# Fitting a minibinder to a plasmid stabilization protein

A helical surface that mixes hydrocarbon with charge poses a chemical problem: a binder must cover the oily parts without stranding charged groups away from water. This site on the plasmid stabilization protein from Asticcacaulis was such a surface, with leucine, isoleucine and valine lying near arginine, lysine and glutamate.

The target sequence: MRLIFATAARDDLRSIGEYIAEDNPTRAITFVAELVTAAKALIIAPYAFALMPRYERSGIRRKPYKRYVIFYRVEDNKIVVIHILNSAQDHEALLLPDT

The starting minibinder, 91 residues long: DDTEELVKNMIKLVKSLDNGKFDDDVPDLIASIFTSEDRDLAVIYMDLFVKHFKKVRKKFSREQREFLIALFAAFAEDDEEYEEIVEELLA

Modelled complex:
């Protein structure tokens, strides 16, 4: 079982790191690693976290981590992390755009 | 490839930048990040490093800055993500 970060999720991690680094560069380093570690832990229990409410058919699952949510899908022999978004963001608009 | 070691090395690098010190182990620490099997974290860390270095670059001599640029250029080779990071360092 492999874990892969989609391009959008890598961009999310970069943006999170840059945001935190404005005031606390050391914390940016540790927090980005915390998110990556929390995502990698999904390999042990890929189905442990609930499907996205009202969008269960998408197969997207939500793992909360502090003020963020790790959105991922389980595919053949891999876990794809799709996005890592702040809990306050409009997740529907970012994950399921109208077009 | 140990994520804990990568984190420790990255923290040491940032602390060196904050203190205006270019410790003897800095080149090895940078090499450890560039050669990490965790490429996604490594690319993010190199991007964070460059952005932080630019904030504190006046703390370093011209020779130290040129050495750092040459070191990054050597590791970036034909890697598009790292080449973009090196270009940001040069700017």
């Amino acid at each position: 079982m492999r874990l892969i970060f989609a391009t959008a999720a890598r961009d999310d991690l970069r943006s999170i790191g840059e945001y935190i680094a404005e005031d606390n560069p050391t914390r940016a380093i540790t927090f980005v690693a915390e998110l990556v570690t929390a995502a990698k832990a999904l390999i042990i229990a890929p189905y442990a976290f609930a499907l996205m409410p009202r969008y269960e058919r998408s197969g997207i699952r939500r793992k909360p981590y502090k003020r963020y949510v790790i959105f991922y899908r389980v595919e053949d022999n891999k876990i794809v992390v799709i996005h890592i978004l702040n809990s306050a963001q409009d997740h529907e608009a970012l994950l399921l755009p109208d077009t | 490839d140990d994520t804990e070691e990568l984190v420790k090395n990255m923290i040491k690098l940032v602390k060196s930048l904050d203190n205006g010190k270019f410790d003897d182990d800095v080149p090895d620490l940078i090499a450890s990040i560039f050669t990490s099997e965790d490429r996604d974290l490594a690319v993010i860390y190199m991007d964070l490093f460059v952005k932080h270095f630019k904030k504190v670059r006046k703390k370093f001599s011209r020779e130290q800055r040129e050495f750092l640029i040459a070191l990054f250029a050597a590791f970036a080779e034909d890697d598009e993500e790292y080449e973009e990071i090196v270009e940001e360092l040069l700017a």

None of these binders was made or tested, and all structures and binding effects were computed predictions. A script chose the mutations and applied them to the parent, meaning the best design so far. Mutated positions always belong to the binder, and target residues are marked as such.

## L to F at position 48, H to P at position 52

In predicted binding, this variant was impaired. On binder helix 3, L48 had rested against target G17 and E18, whereas F48 met target G17 and V32. H52 had covered target P25, but proline found no lasting partner, and binder D40 lost its salt bridge to target R10. Proline may have distorted the helix, though either mutation could have been responsible.

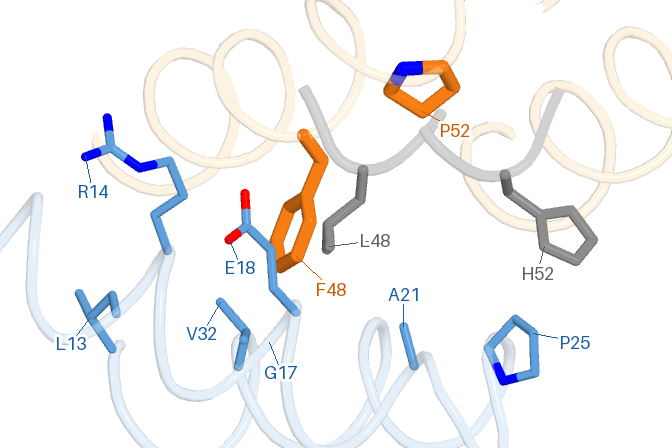
L to F at position 48 and H to P at position 52 near target G17, P25 and V32, with old side chains gray, new ones orange and target residues blue. These views use one predicted model apiece and draw its polar contacts as dashes; the text follows the consensus of the predictions, so the two can differ.

## H to N at position 52

The computed verdict on N at position 52 was detrimental. Asparagine only grazed target A21 and P25, and the salt bridge from binder D40 to target R10 again disappeared. The histidine ring probably offered the target's proline a better surface than a small amide could.

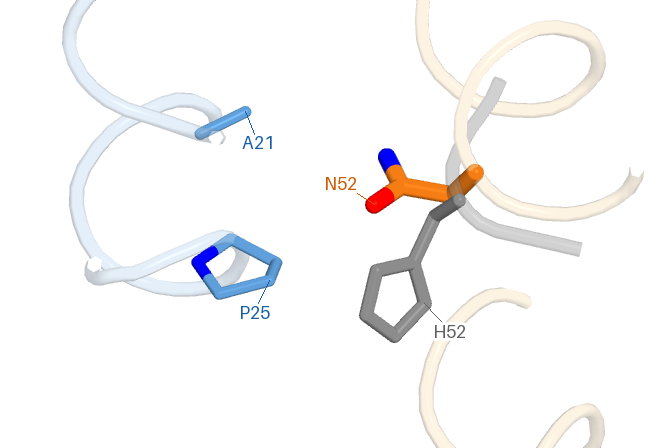
H to N at position 52, beside target A21 and P25.

## V to F at position 7, M to E at 10, D to L at 38, V to L at 43

With these mutations, predicted binding fell steeply. The binder could not be placed reliably, leaving no new contacts to read. In the parent, M10 on helix 1 had touched target I29, and the loop residue D38 had paired with target K40. Putting a charge against isoleucine was one plausible cost.

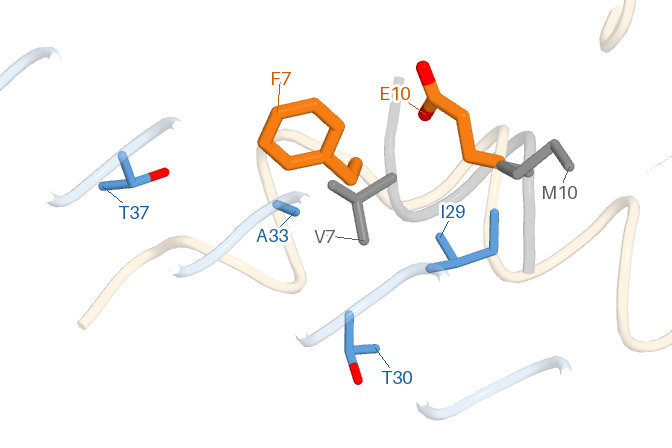
V to F at position 7 and M to E at position 10, near target I29, T30 and A33.

## K to R at position 55

The R55 variant was predicted to engage the target more strongly than the parent did. Lysine, on helix 3, had only skimmed target A21 and E22. Arginine settled against target A21, perhaps helped by its broad, flat end, although binder D47 lost contact with target R14. This variant became the parent.

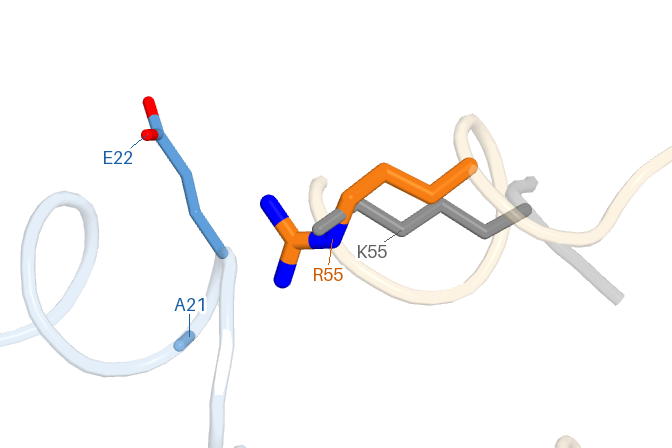
K to R at position 55, beside target A21 and E22.

## Y to E at position 45, L to M at position 48

Under this pair, the modelled interaction was strongly disfavored, and no dependable pose emerged. Y45 on helix 3 had lain against target I29 and hydrogen-bonded to its backbone, while L48 had covered target G17. Glutamate may have brought charge where it could not be paired, but its effect was not isolated.

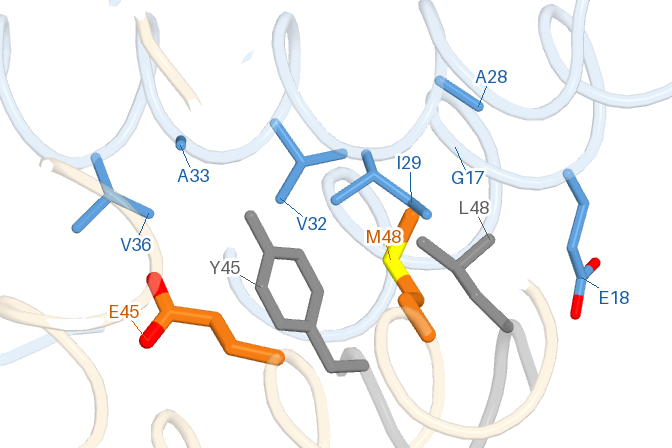
Y to E at position 45 and L to M at position 48, near target G17, I29 and V32.

## Y to V at position 45, E to Y at position 81

Introducing these mutations greatly lowered predicted affinity. V45 lost the backbone hydrogen bond and scarcely reached target I29, which also lost contact with binder I11. On helix 5, Y81 leaned on target R14 in place of salt bridges to target R10 and R14. Either loss of polar pairing could have mattered.

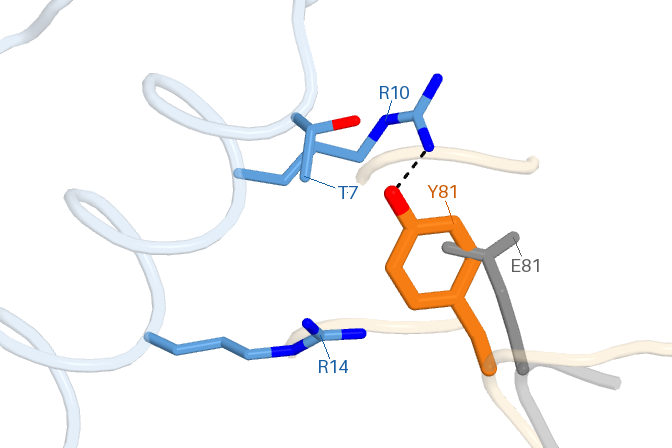
E to Y at position 81, beside target R10 and R14.

## M to V at position 10, L to I at position 41

As modelled, this variant's binding was impaired. V10 still touched target I29, while residue 41 on helix 3 shifted from target A33 to target F5 and V36. Neighboring contacts were both gained and lost, and they did not clearly explain the decline.

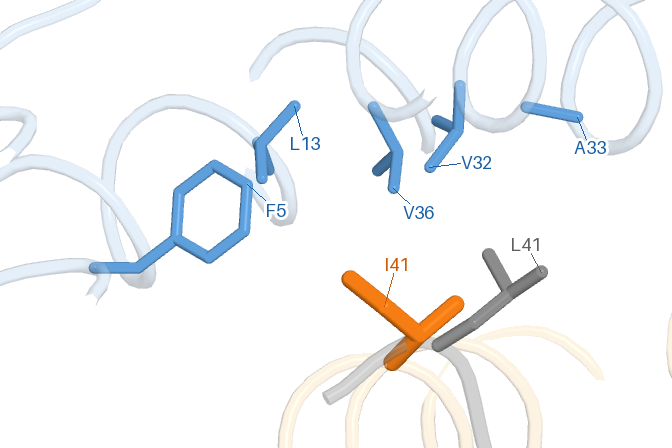
L to I at position 41, near target F5, A33 and V36.

## T to I at position 3, M to R at 10, I to M at 11, I to L at 44

The prediction for this set was severely detrimental, with no trustworthy placement of the binder. M10 and I11 had both met target I29, and I44 on helix 3 had met target L13 and V32. Arginine beside the nonpolar target I29 was a reasonable suspect, though an unproven one.

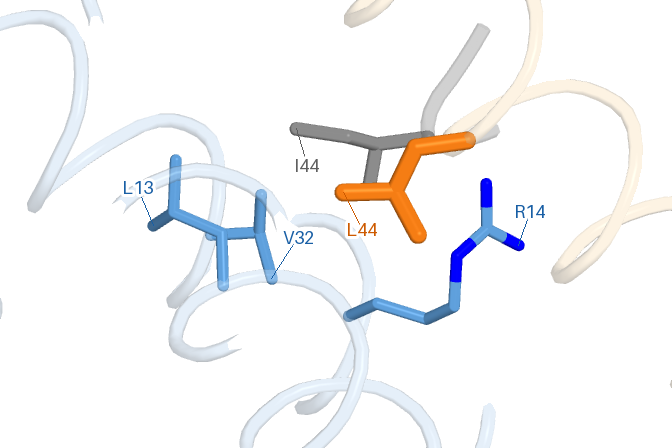
I to L at position 44, near target L13, R14 and V32.

## I to A at position 33, Y to Q at position 45

When this pair was applied, predicted binding went up. Q45 preserved tyrosine's contact with target I29, including the backbone hydrogen bond. Binder L41 gained target V36 and binder L48 gained target I29, while binder I11 and I44 lost target I29 and V32, respectively.

The slimmer glutamine may have let helix 3 settle differently. Position 33 on helix 2 had no stable target contact before or after, but an indirect effect remained possible. Both mutations were carried forward.

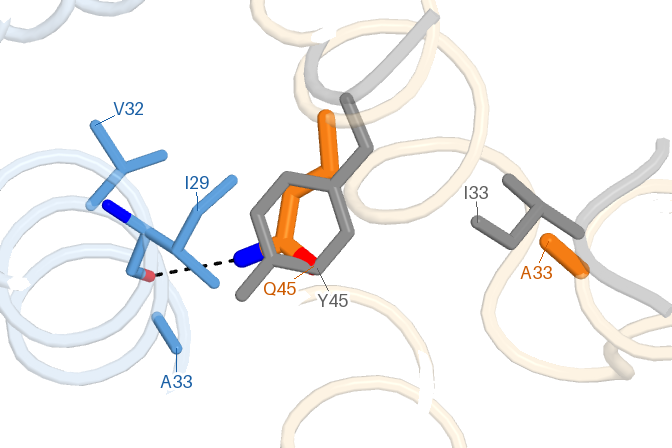
Y to Q at position 45 and I to A at position 33, with target I29, V32 and A33.

## K to M at position 15, L to H at position 41

This variant was predicted to engage the target far less strongly than the parent did, and its pose was uncertain. K15 on helix 1 had merely brushed target T26, but L41 had nestled among target V32, A33 and V36. Polar histidine probably suited that hydrocarbon patch poorly.

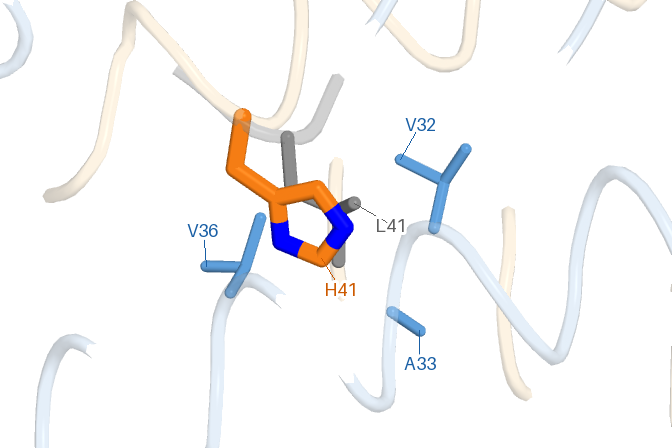
L to H at position 41, near target V32, A33 and V36.

## D to N at position 38, L to F at 48, K to I at 51, E to D at 81

With these changes, the computed interaction was heavily disfavored. Binder positions 38, 51 and 81 gave up salt bridges to target K40, E18 and R10, respectively, although N38 formed a hydrogen bond instead and binder D47 paired with target R14. F48 added target A21 to its contacts, while binder H52 lost target P25. Crowding by the ring or the loss of charge pairs might have contributed.

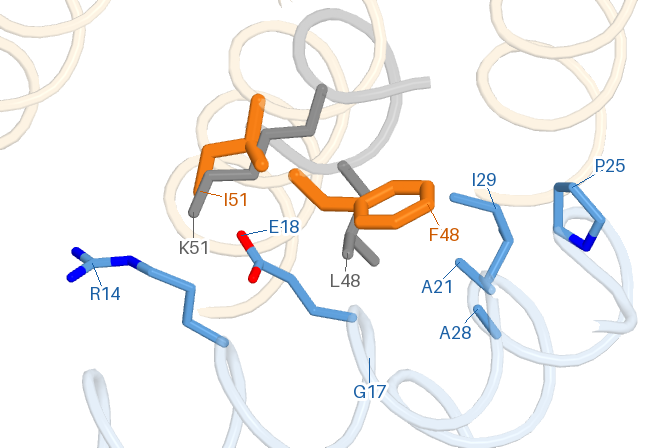
L to F at position 48 and K to I at position 51, near target G17, E18 and A21.

## E to L at position 4

Introducing L at position 4 left predicted affinity about the same. Neither side chain at this helix 1 position held a contact with the target, which probably explained the indifference. The parent was retained.

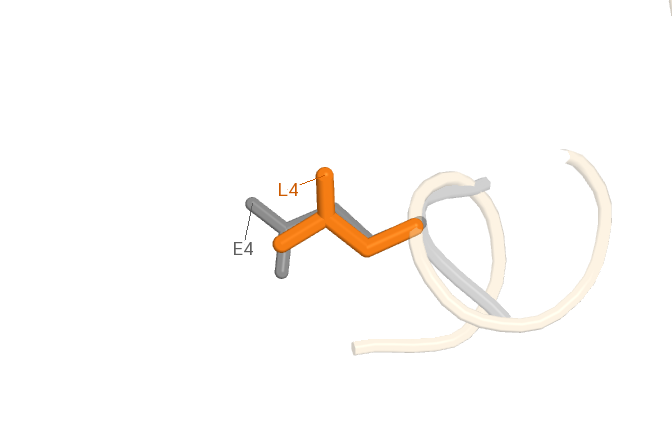
E to L at position 4, with no target residue near enough to draw.

## D to Y at position 18, L to E at position 48

Predicted binding was badly impaired in this variant, which had no reliable pose. D18 on helix 1 had hardly reached target P25, whereas L48 had covered target G17, A28 and I29. Those residues offered no countercharge, so burying glutamate there was likely costly.

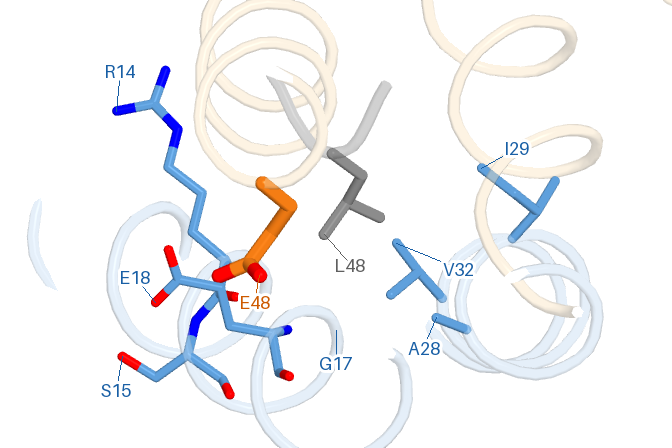
L to E at position 48, laid onto the parent's pose near target G17, A28 and I29.

## T to A at position 3, I to V at 11, D to E at 40, K to A at 51

The modelled verdict on this set was detrimental. Position 3 stayed out of contact, V11 exchanged target T30 for I29, and E40 added a salt bridge to target R10. A51, however, surrendered lysine's close contact and salt bridge with target E18. Uncovering that surface may have outweighed the gains.

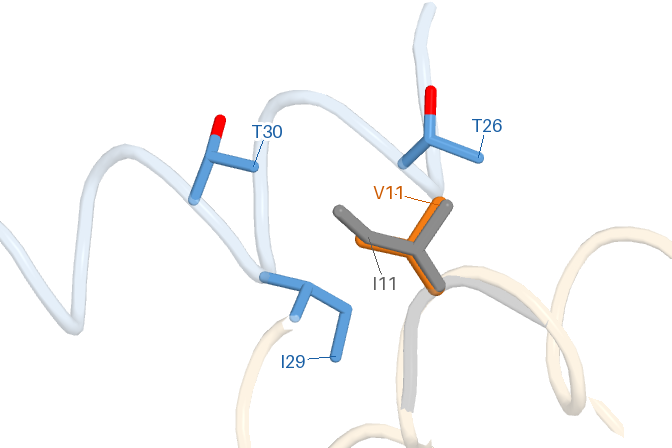
I to V at position 11, beside target T26, I29 and T30.

## I to L at position 44, Q to N at position 45

Once these mutations were applied, expected binding went down. L44 kept target L13 and R14 and added target V32. N45 still touched target I29 but lost the hydrogen bond to its backbone. Asparagine, a methylene shorter than glutamine, probably lacked the reach, though leucine could also have carried a cost.

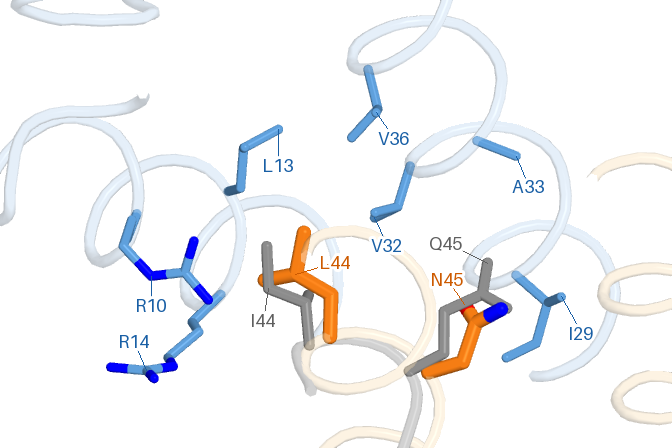
I to L at position 44 and Q to N at position 45, near target L13, I29 and V32.

## I to V at position 11, D to N at position 38

In the model, this variant engaged the target more strongly than the parent did. V11 kept target T26 and moved from target T30 to I29, a more hydrophobic partner. N38 replaced the salt bridge to target K40 with a hydrogen bond, and a neutral amide is generally cheaper to take out of water.

Their contributions were not separated, and both were carried forward. Each had appeared in a losing variant, showing how a group's result can mislead about its members.

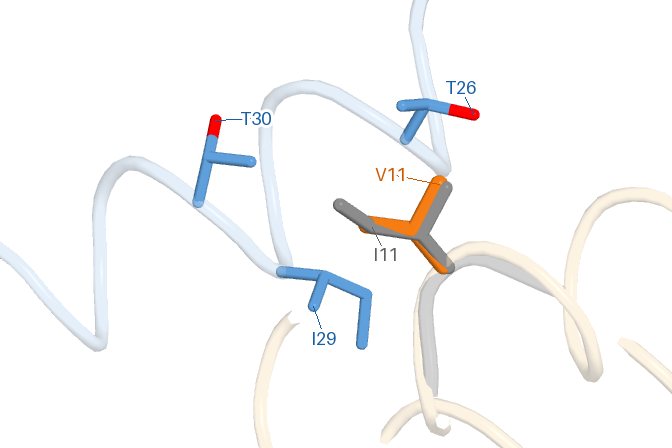
I to V at position 11, with target T26, I29 and T30.

## N to L at position 38, L to K at 41, D to N at 47, L to A at 48

Under this set, the predicted interaction was sharply disfavored, and no pose could be trusted. L38 could not supply the side-chain hydrogen bond to target K40, K41 put charge where leucine had met target V32, A33 and V36, and A48 removed most of a broadly contacting side chain. Any of these could have hurt.

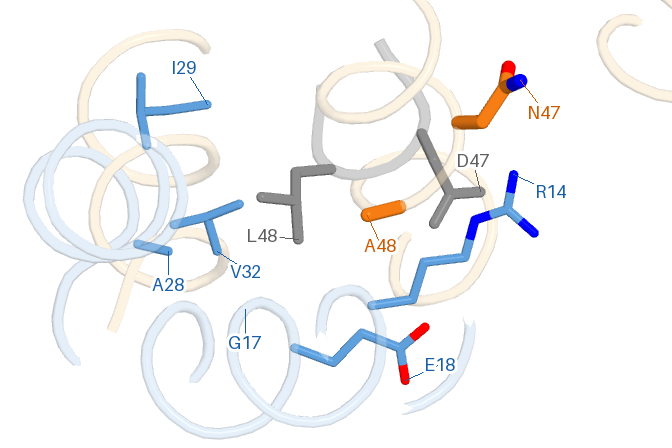
L to A at position 48 and D to N at position 47, laid onto the parent's pose near target R14, G17 and E18.

## D to P at position 47, L to M at 48, H to N at 52, E to Q at 81

Introducing this group lowered computed affinity greatly and left the binding geometry unresolved. P47 risked bending helix 3, N52 had already fared worse alone, and Q81 removed the charge that had paired with target R10. The damage could not be assigned to one mutation.

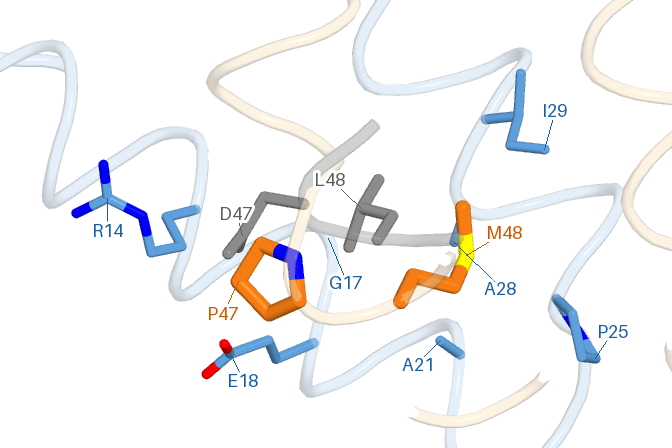
L to M at position 48 and D to P at position 47, near target G17, E18 and I29.

## M to V at position 10, I to T at 44, D to Q at 47, K to F at 51

In predicted binding, this variant was improved. V10 kept target I29, and T44 kept target L13 while exchanging target R14 for V32. Q47 lay against target R14 and removed a negative charge that had sat near target E18. F51 gave up a salt bridge but spread across target E18, A21 and E22.

Nearby, binder R55 gained contact with target E22 and a hydrogen bond to its backbone, and binder L48 reached target V32, while binder D40 lost a salt bridge to target K40. Less repulsion and wider coverage were plausible reasons for the gain, but no mutation was isolated. All four were kept.

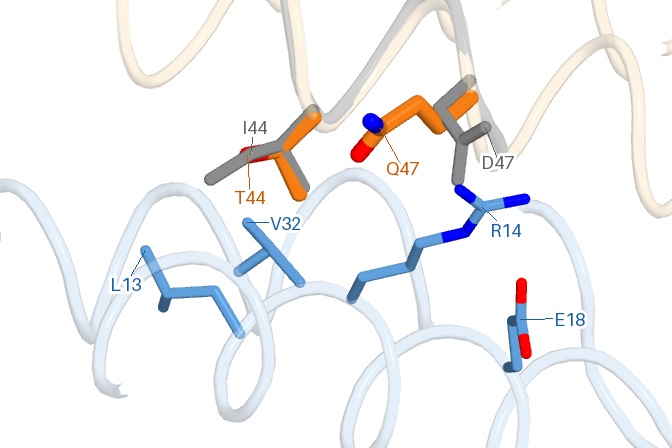
I to T at position 44 and D to Q at position 47, near target L13, R14, E18 and V32.

## What this target wants from a binder

That last variant was the best overall, with a confidently modelled interface and far better predicted binding than the start. It carried V10, V11, A33, N38, T44, Q45, Q47, F51 and R55.

Its sequence: DDTEELVKNVVKLVKSLDNGKFDDDVPDLIASAFTSENRDLAVTQMQLFVFHFKRVRKKFSREQREFLIALFAAFAEDDEEYEEIVEELLA

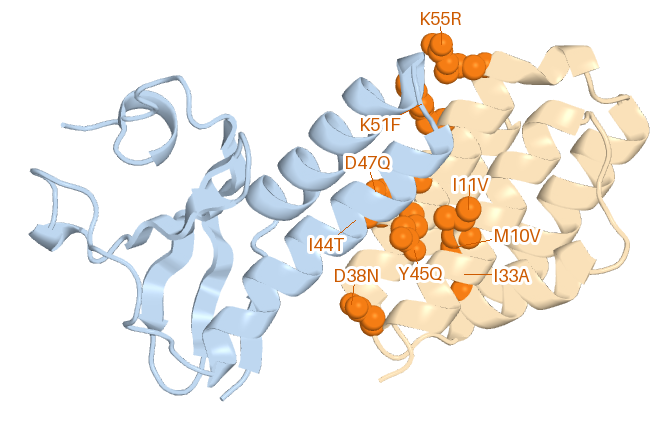
The whole final complex, with the target pale blue, the binder pale orange and side chains that differ from the start as orange spheres.

The predictions favored a nonpolar center. Binder V10, V11 and V14 gathered around target I29, binder L41 covered target V32, A33 and V36, and binder L48 spanned the surface between target G17 and I29. Every variant that replaced either leucine fared worse, although each carried other mutations too. At position 45, they favored a neutral side chain long enough to hydrogen-bond to the backbone of target I29.

Around that center, the best-supported preferences were histidine at position 52, against target P25, and arginine at 55, near target A21 and E22. Support for neutral amides at 38 and 47, threonine at 44 and an aromatic ring at 51 came only from combinations. Binder E81 and E88 supplied countercharges to target R10 and R14.

The predictions argued against charge at binder positions 10, 41, 45 and 48, short side chains at 45, and proline within helix 3. They favored keeping the center uncharged and closely fitted, with polar groups placed where the target offered a partner.